# Redesigning a nanobody against a MoaD/ThiS family protein

Our target is a MoaD/ThiS family protein from Desulfobacterales.

Target sequence: MSITVKTYLTMRQVMDNRAVFDVEFDRISIKNLLVELTLMFGPEFKSMVFEENTLNIGPHVRILVNGKHYGTLPDQLNTILTSDDEIGLFPPIAGG

Starting nanobody, numbered sequentially like the target: EVQLVESGGGLVQAGGSLRLSCVASGINNNFDYAAWYRQPPGNERDWVATINGDRTRYADSVKGRFTVSRDNAKNTLYLQMNSLEPEDTATYYCWDLLLDIWGQGTLVTVSS

Computed backbone of the complex, before any changes:
């Protein structure tokens, strides 16, 4: 029972150069999944996703859930992911 | 200045146990979002274990042997390491997500 994580562009560089991997969770919100990934991959991943010294997602972070931007989902970051869901992680947009 | 201070490392024979501690100097810290990492000699720093509130997770290489925990009364994060193997030899670091700082590390050497 796992969620598939896909990493895009330079995001894979801070996630052990893995383009796709599974993480074992029964149910987890997008927000809590990002916290779990941060704890696993460390400060370089944190700097791509969270605003400094907070658990607030940065405004330029692009996260796709089953191909849809999380901001279009009714529950946004509170959306619960389950097994067979896919989350796509892109680095912040360069040039801003 | 706020620093993380790891302690409890040392020389131990294979099959032995150690308990590592991590405290934040200069503030009280609950370690609500924290992790243990290790850096084997000559290698990169590897993830070992995480704590996220009540949830703990472990790298496959340490599952069943290591336990991360915390003591709120002492504001201390722990890593209990059992059934140690020579491959566990490394400098161990704690990391707190919100503080976003590393400690100096504590060396664990496991002899065969």
């Amino acid at each position: 029972m796992s969620i598939t994580v896909k990493t895009y562009l330079t995001m894979r560089q801070v996630m052990d150069n893995r383009a796709v991997f599974d993480v074992e969770f029964d149910r987890i919100s997008i927000k809590n999944l990002l916290v779990e990934l941060t704890l696993m991959f460390g400060p370089e991943f944190k700097s791509m996703v969270f605003e400094e010294n907070t658990l607030n997602i940065g405004p330029h972070v692009r996260i796709l859930v089953n191909g849809k931007h999380y901001g279009t989902l009714p529950d946004q970051l509170n959306t619960i992911l389950t097994s067979d869901d896919e989350i796509g992680l892109f680095p912040p947009i360069a040039g801003g | 200045e706020v620093q993380l201070v790891e302690s409890g490392g040392g020389l131990v024979q294979a099959g032995g146990s150690l308990r590592l501690s991590c405290v934040a100097s200069g503030i009280n810290n609950n370690f609500d979002y924290a992790a243990w990492y290790r850096q084997p000699p000559g290698n990169e720093r590897d993830w070992v274990a995480t704590i996220n509130g009540d949830r703990t997770r472990y790298a496959d290489s340490v599952k069943g042997r290591f336990t991360v925990s915390r003591d709120n009364a002492k504001n201390t994060l722990y890593l209990q390491m059992n059934s140690l193997e020579p491959e566990d030899t490394a400098t161990y670091y704690c990391w707190d997500l919100l503080l976003d700082i590393w400690g100096q590390g504590t060396l664990v050497t496991v002899s065969s």

Every structure and binding outcome we discuss is a computed prediction, and none is measured in an experiment.

## T50->W, N52->K and R55->N

We begin in the binder's CDR2. T50 rests on target L39 and M40, N52 touches L39 and hydrogen-bonds to E36, and R55 lies against F25 while forming a salt bridge with E36. Owing to these three replacements, the modelled complex weakens.

K52 takes over the salt bridge, but W50 trades target M40 for E36, and N55 has no lasting contact. Tryptophan may be too bulky here, though we cannot separate the three effects. The starting design remains our parent sequence.

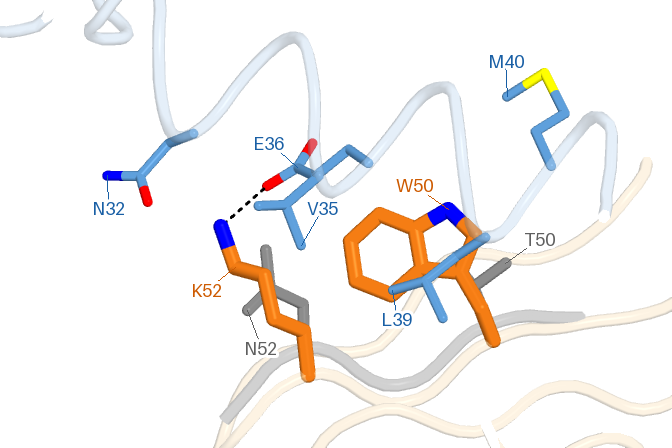
N52->K and T50->W near target E36, L39 and M40, with old side chains in gray, new ones in orange and target residues in blue. Dashes in these pictures mark polar contacts in a single prediction; the description keeps to bonds found in a majority of the models.

## R55->L

Now we change only binder R55, the partner of target F25 and E36. With leucine there, the binder is predicted to hold the target about as strongly.

The leucine touches E36 without a salt bridge, and binder N52 slips off target L39. Apparently that charge pair adds little. We keep arginine.

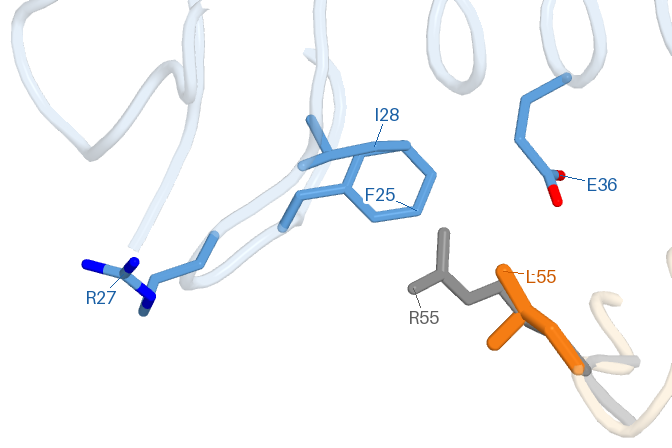
R55->L beside target F25 and E36.

## R55->K

Next, the same arginine on target F25 and E36 becomes lysine, keeping its charge. The modelled interface is plausibly as stable as before.

Lysine finds no consistent partner, and binder N52 again leaves target L39. This suggests that the contacts of position 55 are dispensable. The parent sequence stands.

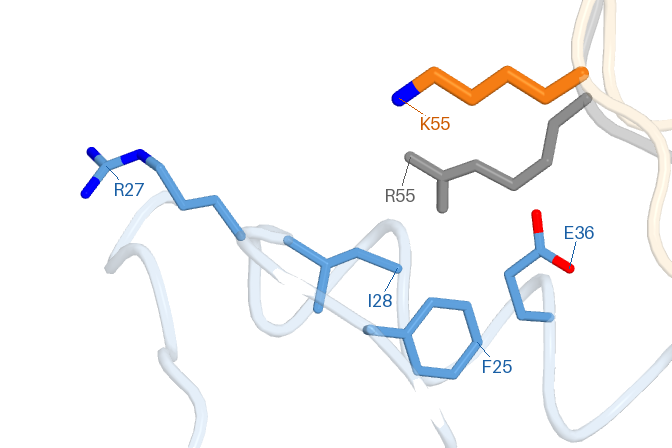
R55->K beside target F25 and E36.

## R55->M

Methionine offers a flexible, uncharged substitute for R55 against target F25 and E36. We classify this mutant as affinity-neutral in the prediction.

M55 touches both residues, while binder N52 once more loses target L39. Three different side chains match arginine, so the position seems tolerant, and R55 stays.

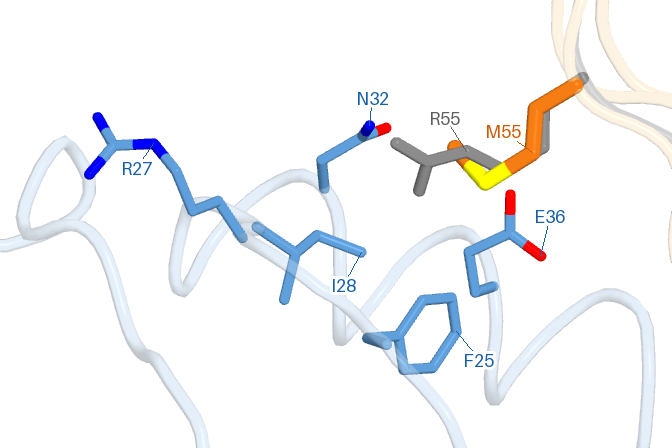
R55->M near target F25, N32 and E36.

## Y33->H

We move to CDR1, where binder Y33 sits against target V35 and L55, and substitute histidine. Against the target, this form is predicted to perform better than the parent sequence.

H33 touches target V35 and L39. Binder A35 also reaches L39, and binder L98 gains target T54. The smaller ring may let its neighbours settle closer to this hydrophobic patch. We carry H33 forward.

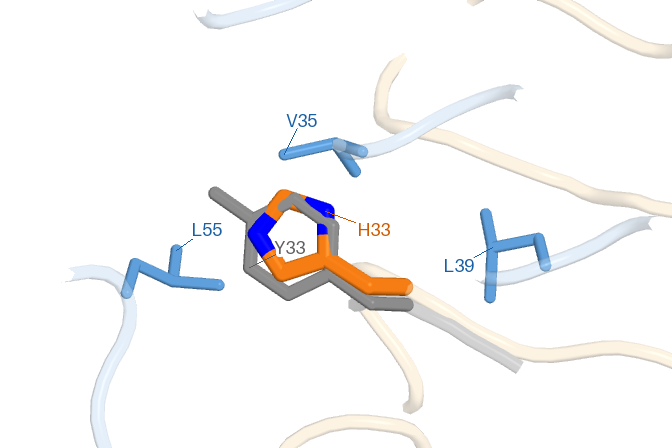
Y33->H among target V35, L39 and L55.

## R57->K

Binder R57, in CDR2, hydrogen-bonds to the backbone of target E24 and leans on F25. Owing to its replacement by lysine, the predicted complex strengthens.

K57 makes the same contacts, so they do not explain the gain. Perhaps the slimmer tip fits this target loop more comfortably. K57 joins the parent sequence.

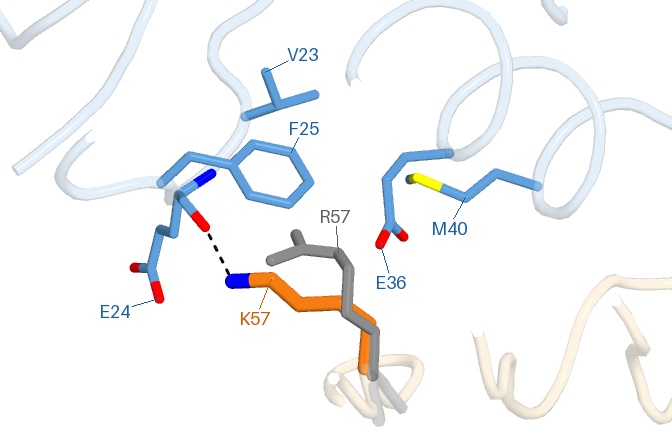
R57->K beside target E24 and F25.

## D100->Y

In CDR3, binder D100 forms a salt bridge with target K46. If we put tyrosine there, the binder is expected to bind far less strongly.

Y100 still touches K46 but offers no opposite charge. Binder H33 loses target L55, A35 loses L39, and framework Y37 loses its hydrogen bond to the M40 backbone. Removing the charge, or adding the ring, probably shifts the binder's seating. We keep D100.

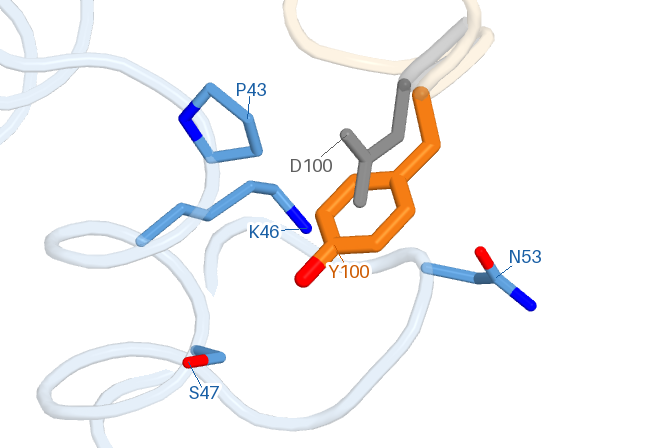
D100->Y near target P43, K46 and N53.

## A35->W, K57->V and L97->V

This step spans all three binder loops. A35 touches target L39, and K57 holds E24 and F25. L97 lies against target T38, L39, K46 and L55, and its backbone hydrogen-bonds to K46. After all three replacements, the modelled interface is plausibly far less stable.

No reliable binding arrangement emerges, so we have no new contacts to read. Tryptophan in an alanine's space could obstruct target L39, but the valines may contribute too. We discard all three.

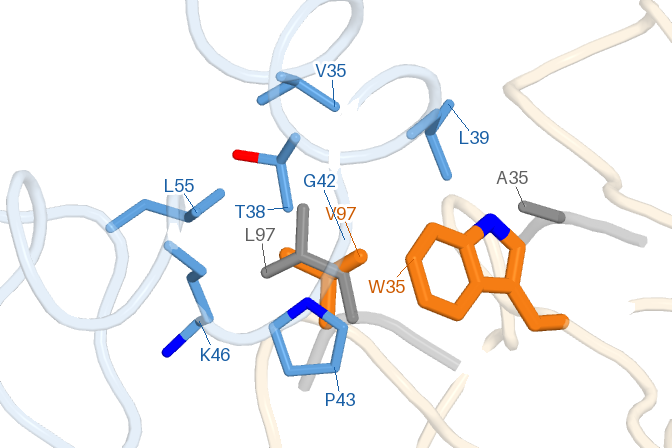
L97->V and A35->W near target T38, L39 and K46.

## N52->L, L98->F and D100->P

Binder N52 now hydrogen-bonds to target N32 and E36, L98 touches target T54 and L55, and D100 pairs with K46. The prediction classes this triple mutant as strongly affinity-reducing.

L52 lies on target V35, E36 and L39 without hydrogen bonds, F98 keeps only L55, and P100 merely grazes N53. Binder H33 loses its hydrophobic contacts as well. Stripping out polar partners is a likely cause, and proline may distort CDR3, but no single replacement can be blamed. The parent sequence is unchanged.

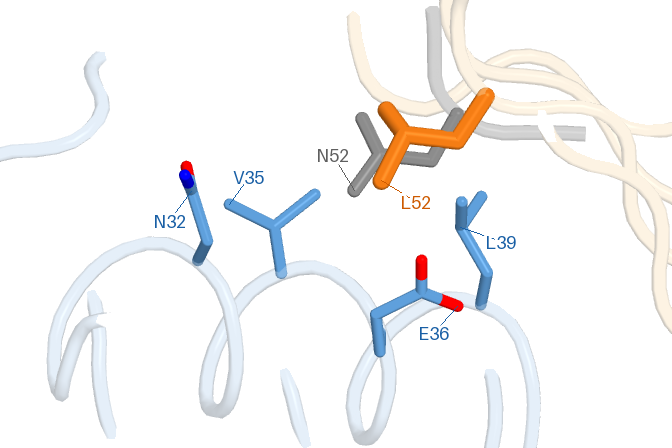
N52->L near target N32, V35, E36 and L39.

## K57->L

We return to binder K57, with its hydrogen bond to the target E24 backbone and its contact with F25. The leucine form is predicted to perform worse than the parent sequence.

L57 keeps F25 but loses the hydrogen bond. A branched hydrophobic side chain may sit poorly beside this polar backbone. Lysine stays.

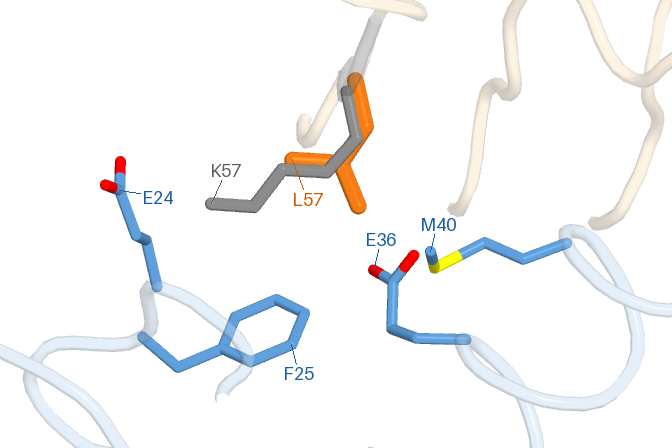
K57->L beside target E24 and F25.

## T50->S, L98->I and L99->T

Binder T50 rests on target L39 and M40. In CDR3, L98 touches target T54 and L55, while L99 has no regular partner. Owing to these replacements together, the computed complex strengthens.

S50 retains only L39. I98 keeps target L55 and adds a backbone hydrogen bond to K46, and T99 brushes N53. Meanwhile, binder H33 and A35 leave L39, and W95 leaves K46. The new hydrogen bond may help, as may shedding an idle hydrophobic side chain, but the credit belongs to the set. We carry all three forward.

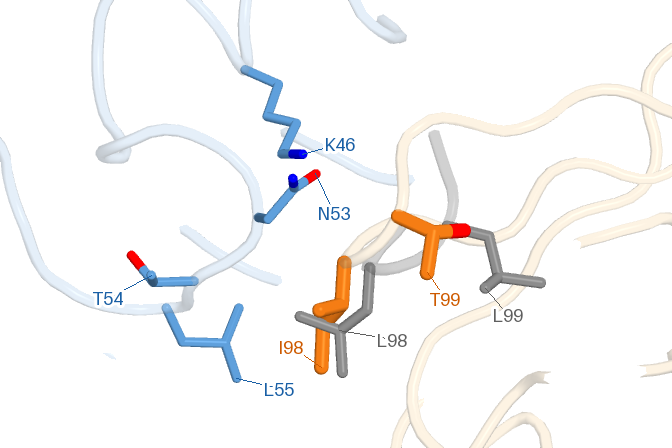
L98->I and L99->T near target K46, N53, T54 and L55.

## K57->M

Binder K57 still engages target E24 and F25. If it becomes methionine, predicted binding stays about as strong.

M57 keeps F25 and, like leucine, gives up the hydrogen bond. That bond therefore seems optional, and leucine's trouble may lie in its shape, although the parent sequence has since changed. We keep K57.

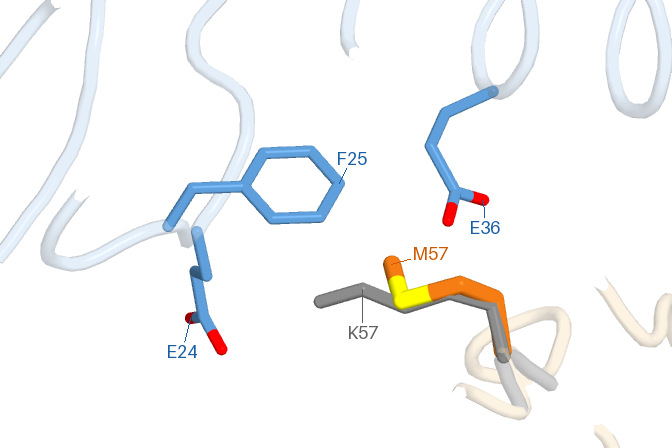
K57->M beside target E24 and F25.

## L97->N

Binder L97 covers target T38, L39 and K46, with a backbone hydrogen bond to K46. With asparagine here, the modelled interface is plausibly less stable.

The hydrogen bond survives and binder W95 regains K46, but the side-chain packing disappears. A polar amide is probably unwelcome beside this largely nonpolar surface. L97 stays.

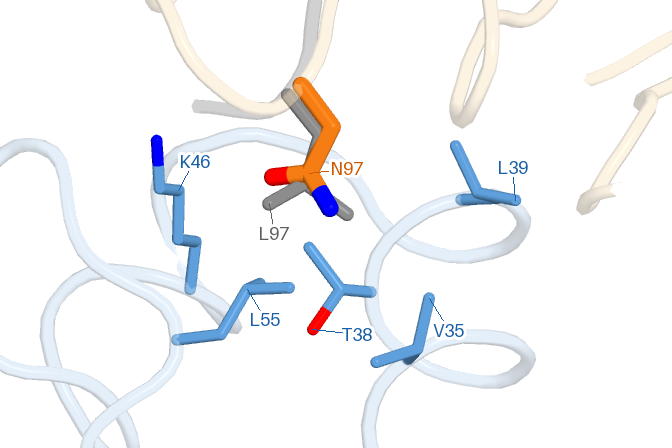
L97->N near target T38, L39 and K46.

## L97->A

Now we trim that same leucine, on target T38, L39 and K46, down to alanine. This mutant is classed as affinity-neutral by prediction.

A97 also keeps only the backbone hydrogen bond. Lost packing alone is therefore unlikely to explain the asparagine result, which points instead to polarity. We retain leucine.

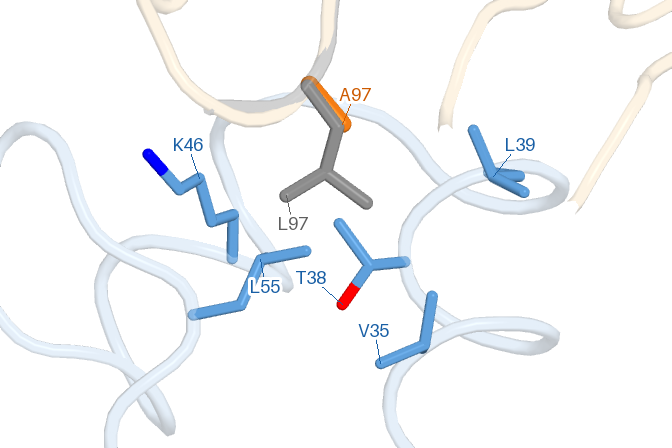
L97->A near target T38, L39 and K46.

## K57->N

Here a short polar asparagine replaces binder K57, the partner of target E24 and F25. This form is predicted to perform on a par with the parent sequence.

N57 only skims target F25, E36 and M40. Neither length nor charge appears essential, and the contacts leave the ranking at this position largely unexplained. Lysine remains.

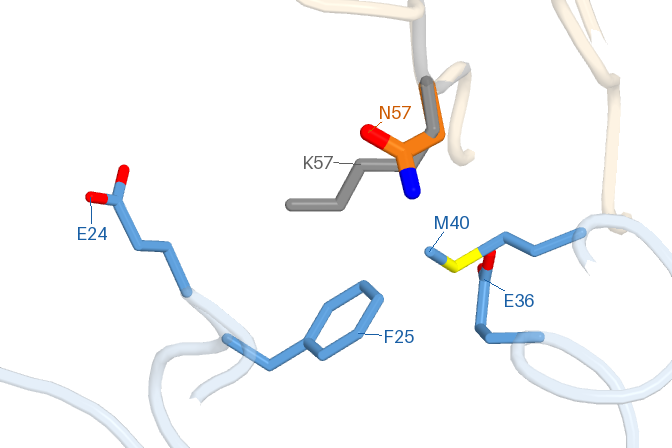
K57->N near target E24, F25, E36 and M40.

## I98->L

Binder I98 touches target L55 and hydrogen-bonds through its backbone to K46. With leucine restored, the predicted complex holds together as before.

L98 keeps the hydrogen bond and shifts onto target N53 and T54. So isoleucine itself probably does not account for the earlier gain, which leaves S50, T99 or both as likelier sources. We keep I98.

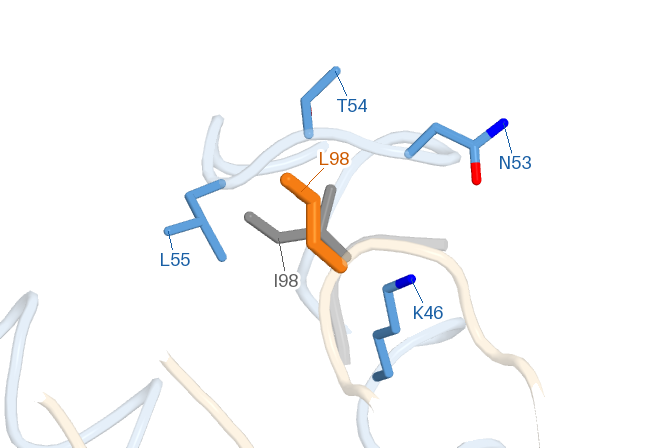
I98->L near target K46, N53, T54 and L55.

## I51->V

Binder I51, in CDR2, makes only glancing contact with target L39. If we shorten it to valine, the binder is expected to bind just as strongly.

V51 is equally remote, so the missing carbon probably matters little to the interface. The parent sequence stands.

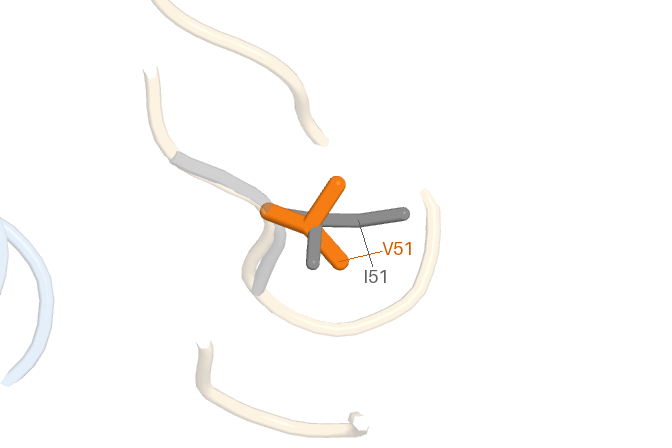
I51->V, with no target residue close enough to be drawn.

## S50->F, R55->K and T99->Q

Binder S50 touches target L39, R55 lies against F25 and pairs with E36, and T99 brushes N53. After these replacements, the modelled interface is plausibly much less stable.

F50 spreads over target E36, L39 and M40. K55 keeps the salt bridge but loses F25, Q99 still brushes N53, and binder W95 regains K46. Since R55->K alone is neutral in an earlier parent sequence, crowding at position 50 is our main suspect. That fits the step with tryptophan, although neither ring is tested alone. We discard the set.

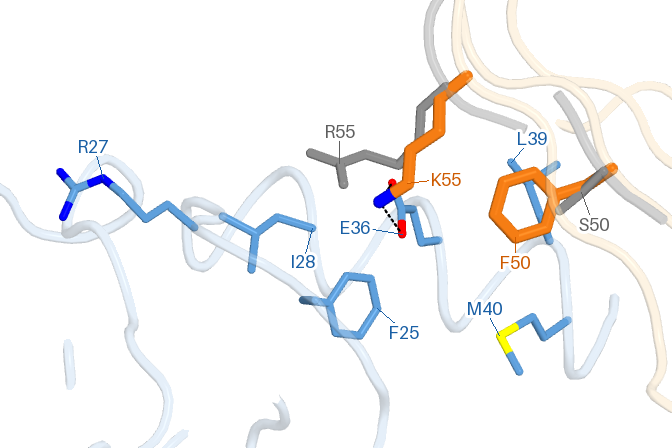
R55->K and S50->F near target F25, E36, L39 and M40.

## What this target asks of a binder

Our best design carries Y33->H, T50->S, R57->K, L98->I and L99->T. It is predicted to bind far better than the starting nanobody, with a confidently modelled interface.

Final sequence: EVQLVESGGGLVQAGGSLRLSCVASGINNNFDHAAWYRQPPGNERDWVASINGDRTKYADSVKGRFTVSRDNAKNTLYLQMNSLEPEDTATYYCWDLITDIWGQGTLVTVSS

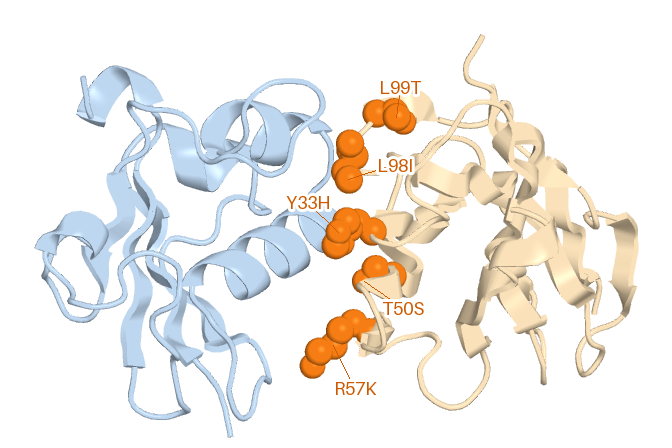
The whole final complex, with the target pale blue, the binder pale orange and the side chains that differ from the start as orange spheres.

The predicted interface centres on the target's helical surface from N32 to K46. Binder Y37 hydrogen-bonds to the backbone of target L39, M40 and G42. Binder W47 covers M40, W95 spans T38, L39, G42 and P43, and W102 meets P43. These aromatic residues are never varied, so their importance is inferred from contacts alone.

Around them, the predictions favor modest side chains on the binder: histidine over tyrosine at 33, leucine or alanine at 97, and isoleucine or leucine at 98, with the backbones of 97 and 98 bonding to target K46. Serine at 50 and threonine at 99 are favored in combination. N52 offers hydrogen bonds to target N32 and E36. Aspartate is preferred at 100, although its salt bridge to K46 is not a steady feature of the final model. Position 55 is permissive, and 57 prefers lysine to arginine while accepting methionine or asparagine.

The predictions argue against leucine at binder position 57, asparagine at 97 and tyrosine at 100. Less certainly, because they appear only in combinations, they also disfavor large rings at 35 and 50, the loss of asparagine at 52, and proline at 100.